Fitting a nanobody to the ribosomal silencing factor RsfS

A surface that mixes oily side chains with charged ones poses a double problem: a partner must exclude water from the former while compensating the latter for any water they lose. This site on RsfS, a ribosomal silencing factor from Pseudomonadota, was such a surface, with acidic and hydrophobic residues on strands bordered by helices and loops.

The target sequence was: MLTIEEKVLAVVAALEDIKANDICVLDTSKKSPMFERMVIASANSPRQTRALADHVSKQLKSRGEQILSVEGEESGEWVLVDLGDVVVHVMQPAVRSYYQLEDLWSMRHLPPNATNEVK

The starting nanobody was: EVQLLESGGGLVQPGGSLRLSCAASGFTVSSYFMSWVRQAPGKGPEWVSGITSGSGRIYYADSVKGRFTISRDNSKNTLYLQMNSLRAEDTAVYYCARNLMNLAPNLYDYRGQGTLVTVSS

All structures and binding outcomes described here were computed predictions, not measurements. Numbering is sequential along each chain and follows no antibody scheme.

At the outset, the binder's third hypervariable loop, CDR3, lay across target residues including Phe35, Glu71, Trp78, Tyr99 and Leu104. CDR1 and CDR2 met target Met34, CDR2 also paired with target Asp82, and the framework touched the target's C-terminal stretch. Each step was made on, and compared with, the best design so far, called the reference.

The first step was Ser53Arg/Asn102Gln. Ser53 in CDR2 had no lasting contact, while Asn102 in CDR3 lay against target Glu71 and hydrogen-bonded to it. The pair was predicted to boost binding and became the reference. Arg53 formed a salt bridge with target Glu71 and a hydrogen bond to the backbone of target Val70, and Gln102 added a bond from its own backbone to Glu71. Better pairing of this acidic patch probably helped, though neither substitution could be credited alone.

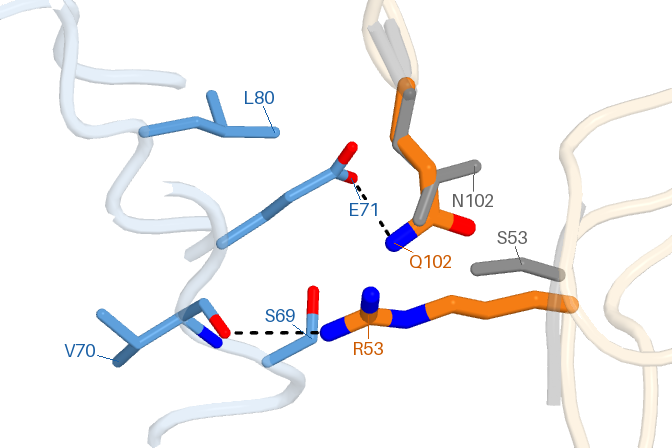
Ser53Arg/Asn102Gln is shown with old side chains in gray, new ones in orange, and target residues, including Val70 and Glu71, in blue. Here and below, any dashes link polar atoms that lie close in one sampled model; a bond that most other predictions lack is treated as absent in the text.

Tyr59Trp enlarged a CDR2 ring that rested on target Met34. It was predicted to be tolerated, with binding about unchanged, and the reference stood. The tryptophan also reached target Pro33, and the backbone of binder Leu103 gained a hydrogen bond to target His89, but these additions brought no evident benefit.

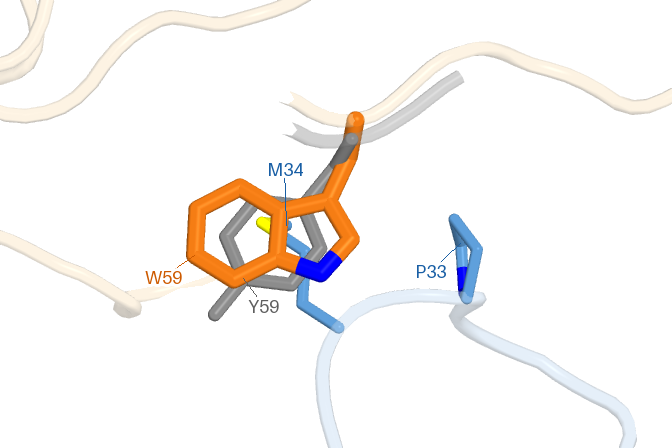
Tyr59Trp is shown beside target Pro33 and Met34.

Tyr59Leu/Ala104Tyr replaced the same tyrosine together with a CDR3 alanine that touched target Trp78. The variant came out far behind in the prediction. It could not be placed reliably on the target, so contacts offered no explanation. A tyrosine may have been too bulky at position 104, or the loss of the ring at 59 may have mattered.

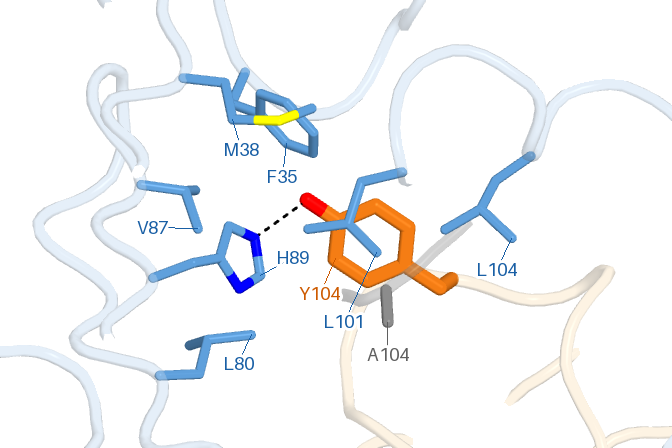
Ala104Tyr is shown among target Phe35, Met38, His89 and Leu104.

In Arg57Asn/Leu107Ile, the CDR2 arginine had touched target Leu68 and formed a salt bridge with target Asp82, and the CDR3 leucine had nestled against target Trp78, Tyr99 and Leu104. This design was expected to be a weaker binder. Its position on the target was uncertain. Removing the charge and moving the side-chain branch nearer the backbone were both plausible costs.

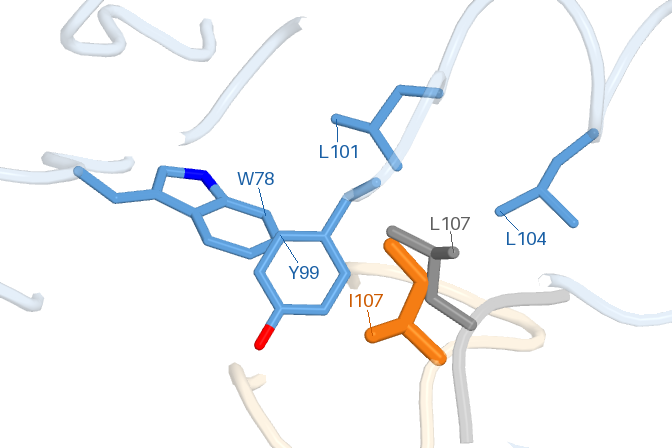
Leu107Ile is shown with target Trp78, Tyr99, Leu101 and Leu104.

Arg57Ala/Leu103Gly changed that arginine along with a CDR3 leucine that contacted target Met34, Phe35, Asp82 and Val87. The pair was predicted to be severely damaging, and no dependable bound structure emerged. Presumably it gave up both an ion pair and buried hydrophobic surface, while glycine may also have loosened the loop.

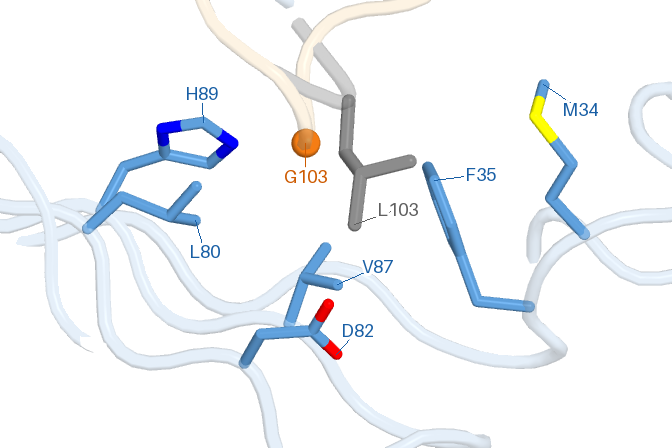
Leu103Gly is shown among target Met34, Phe35, Asp82 and Val87.

Leu107Ser/Tyr110His altered two CDR3 residues, the leucine lying against target Trp78, Tyr99 and Leu104, and the tyrosine against target Ala114. The change was predicted to diminish binding. His110 kept its contact, but Ser107 no longer reached target Leu104, and binder Gln102 and Asn106 lost hydrogen bonds. A small polar side chain was probably a poor filler for this hydrophobic recess.

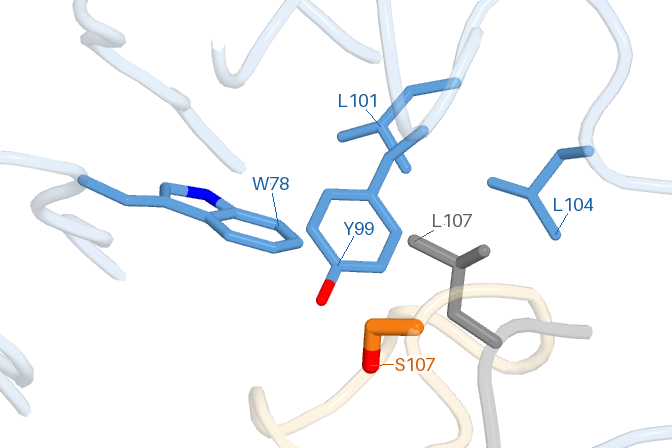
Leu107Ser is shown facing target Trp78, Tyr99 and Leu104.

Gln102His exchanged the glutamine that bonded to target Glu71 through both side chain and backbone. It came out behind in the prediction. Histidine kept the backbone bond but turned toward target Leu80 and Asp82, hydrogen-bonding to the latter, while some framework contacts lapsed. The rigid ring may have fitted beside Glu71 less well than a flexible amide.

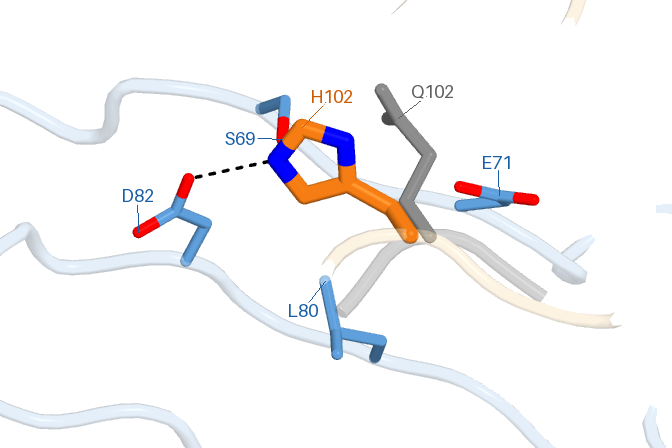
Gln102His is shown with target Glu71, Leu80 and Asp82.

Leu107Asn/Tyr108Phe replaced the leucine in the recess and its CDR3 neighbour, which touched target Pro111. A weaker binder was expected. Phe108 added a contact with target Met107, whereas Asn107 retained target Trp78 and Tyr99 but lost Leu104, as serine had. Since asparagine is close to leucine in shape, polarity was a likely liability, although it was not tested alone.

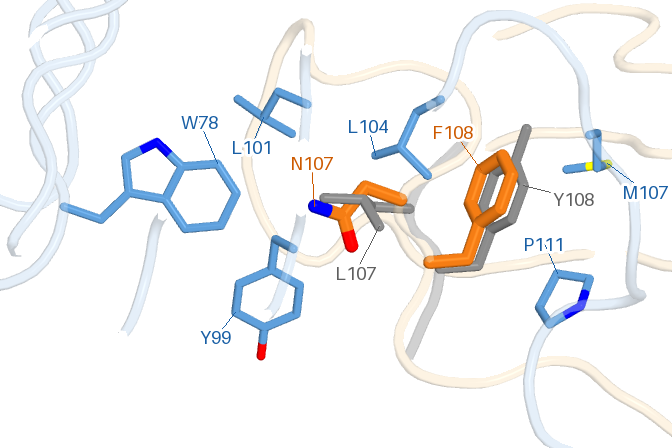
Leu107Asn/Tyr108Phe is shown with target Trp78, Tyr99, Leu104, Met107 and Pro111.

Phe33Pro/Leu100Tyr involved a CDR1 ring resting on target Met34 and a CDR3 leucine resting on target Tyr99. The combination was predicted to be damaging. Tyr100 reached target Trp78 and hydrogen-bonded to Tyr99, but Pro33 made no stable contact. Lost packing on the methionine, or proline's constraint on the backbone, may have outweighed those additions.

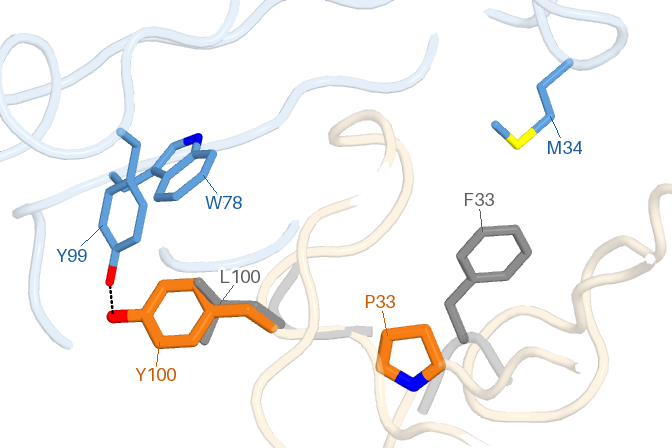
Phe33Pro/Leu100Tyr is shown with target Met34, Trp78 and Tyr99.

Arg53Gly/Gln102Glu revisited two residues that engaged target Glu71, the arginine also bonding to target Val70. It was predicted to diminish binding sharply. No trustworthy arrangement of the complex was found, but electrostatics suggested a reason: a positive partner of Glu71 had gone, and a negative charge had been introduced nearby.

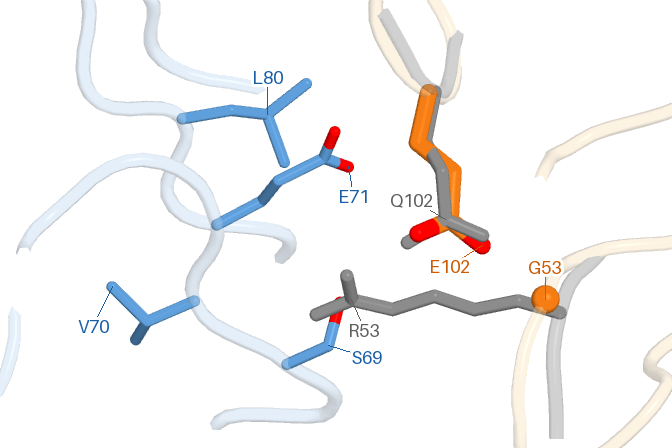
Arg53Gly/Gln102Glu is shown near target Ser69, Val70 and Glu71.

Arg53His/Leu107Tyr put rings in place of the arginine at target Val70 and Glu71 and the leucine in the hydrophobic recess. In the prediction it came out behind. His53 had no persistent contact, and Tyr107 touched target Tyr99, Leu101 and Leu104 but not Trp78. Several hydrogen bonds elsewhere also disappeared. Histidine, shorter and mostly neutral, probably could not stand in for arginine, and tyrosine may have fitted the recess poorly.

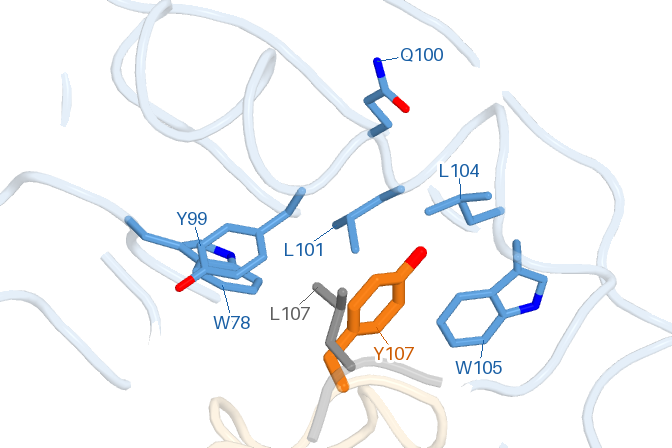
Leu107Tyr is shown among target Trp78, Tyr99, Leu101 and Leu104.

Met101Lys changed a CDR3 methionine lying against target Glu71 and Trp78. It was predicted to be advantageous and joined Arg53 and Gln102 in the reference. Lysine kept both contacts, touched target Leu80 and hydrogen-bonded to the Trp78 backbone. Its hydrocarbon stem probably preserved the packing while its positive tip suited the acidic surroundings, although no salt bridge to it appeared. Binder Gln102 lost its side-chain bond to Glu71, which therefore seemed dispensable.

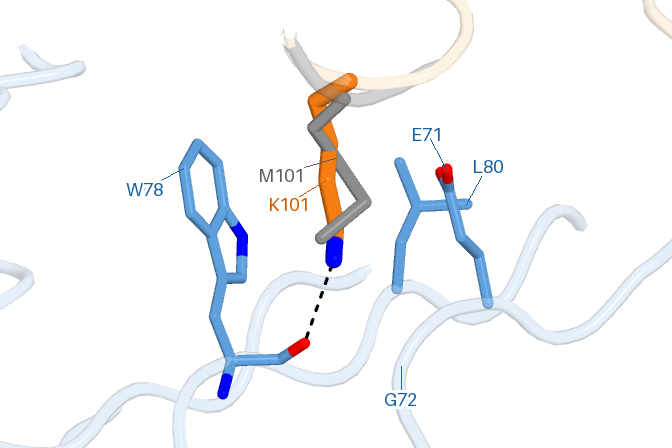
Met101Lys is shown with target Glu71, Trp78 and Leu80.

Leu100Asp/Tyr110Arg placed charges where the leucine had met target Tyr99 and the tyrosine had only grazed target Ala114. The result was expected to be a much weaker binder, and its contacts could not be assigned with confidence. The cost of stripping water from aspartate beside an aromatic ring was one possible cause.

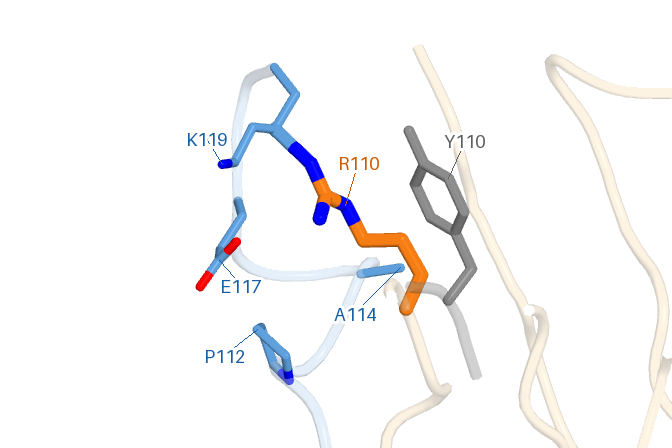
Tyr110Arg is shown near target Pro112, Ala114, Glu117 and Lys119.

Arg53His/Lys101Tyr replaced the arginine contacting target Val70 and Glu71 and the lysine contacting target Glu71, Trp78 and Leu80. The prediction put it far behind. His53 merely brushed target Ser69, while Tyr101 kept the lysine's contacts and added target Gly72. Withdrawing positive charge from around Glu71 was the likely cost.

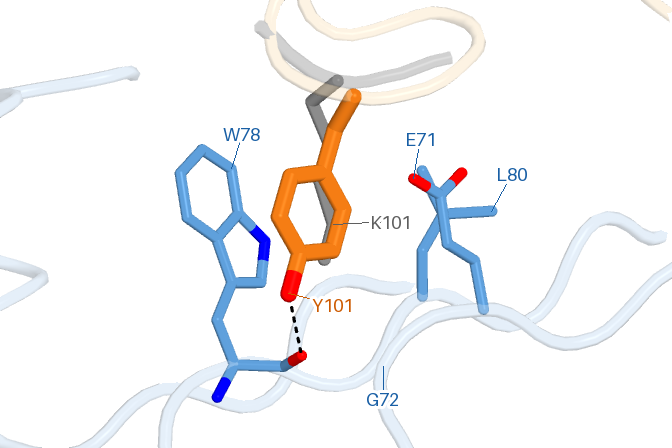
Lys101Tyr is shown with target Glu71, Gly72, Trp78 and Leu80.

Ala104Val/Asn106Gln modestly enlarged two CDR3 residues. Ala104 by then had no regular contact, and Asn106 touched target Met107 and bonded to the backbone of target Leu104. The pair was predicted to boost binding greatly and was carried into the reference. The nanobody shifted on the target, with Val104 lightly touching target Trp78, His89, Leu101, Leu104 and Trp105. Gln106 kept the hydrogen bond and lay against target Leu104, Trp105 and Leu110. A closer fit to this hydrophobic region seemed likely, but the two substitutions and the shift could not be disentangled.

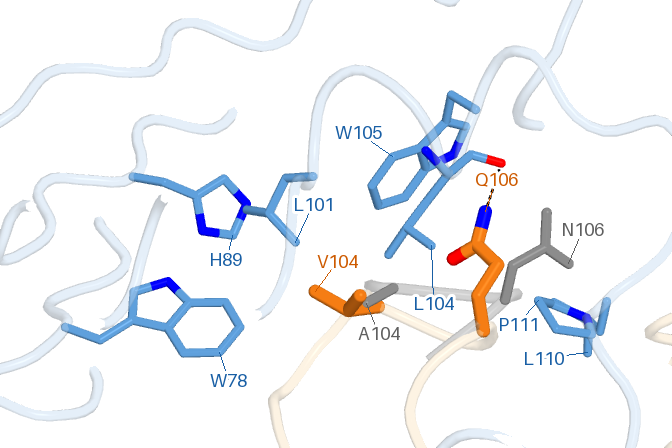
Ala104Val/Asn106Gln is shown among target Trp78, His89, Leu104, Trp105 and Leu110.

Lys101Tyr was then made alone, where lysine lay against target Glu71 and Trp78 and bonded to the latter's backbone. It was predicted to be strongly damaging. Tyrosine retained these interactions and added target Leu80, though binder Gln102 lost its packing against Glu71. Since lysine had outperformed both methionine and tyrosine, its charge probably mattered more than the hydrogen bond or the extent of contact.

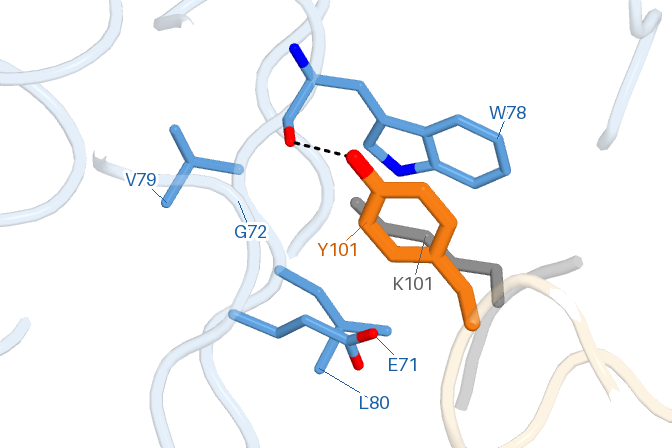
Lys101Tyr is shown beside target Glu71, Trp78, Val79 and Leu80.

Arg53Lys exchanged the arginine that bonded to the backbone of target Val70 and both touched and ion-paired with target Glu71. The substitution was predicted to be tolerated, with no clear change, and the reference kept arginine. Lysine retained only the salt bridge, suggesting that charge was the main contribution here too.

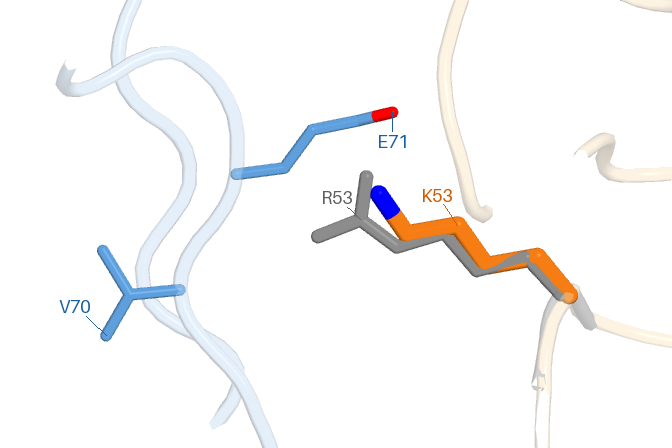
Arg53Lys is shown beside target Val70 and Glu71.

The best design overall carried Ser53Arg/Met101Lys/Asn102Gln/Ala104Val/Asn106Gln. It was expected to be a far stronger binder than the starting nanobody, and its interface was modelled with confidence.

Its sequence was: EVQLLESGGGLVQPGGSLRLSCAASGFTVSSYFMSWVRQAPGKGPEWVSGITRGSGRIYYADSVKGRFTISRDNSKNTLYLQMNSLRAEDTAVYYCARNLKQLVPQLYDYRGQGTLVTVSS

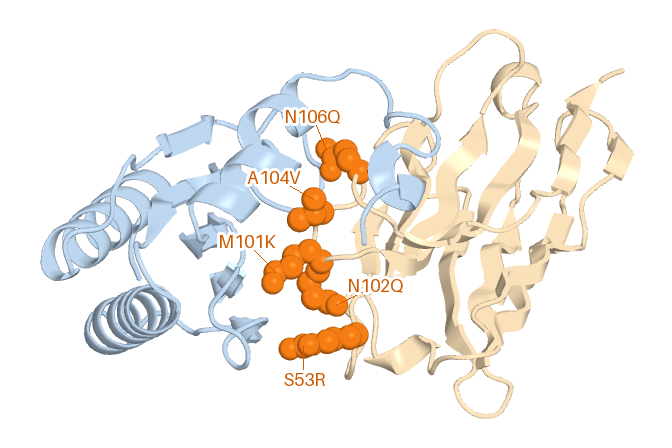
The whole final complex is shown with the target in pale blue, the binder in pale orange, and side chains that differ from the start as orange spheres.

Taken together, the predictions favored a binder that brought positive charge to the target's acidic strands and well-sized side chains to its hydrophobic surface. Around target Glu71, this meant arginine or lysine at binder position 53, lysine at 101 and a neutral amide at 102, with binder Arg57 retained opposite target Asp82. Around target Trp78, Tyr99 and Leu104, it meant leucine at binder positions 100 and 107 and the pairing of Val104 with Gln106. Binder Leu103 was also retained, as were the binder's aromatic residues at 33, 47 and 59 against target Met34.

The predictions disfavored tyrosine at 101 and histidine at 102. Paired substitutions argued, less directly, against removing the charge at 53 or 57, acids at 100 or 102, proline at 33, glycine at 103, a large ring at 104, and polar or reshaped side chains at 107. Additional contacts alone were a poor guide to predicted binding, which appeared to depend more on matching charge and size to each part of the site.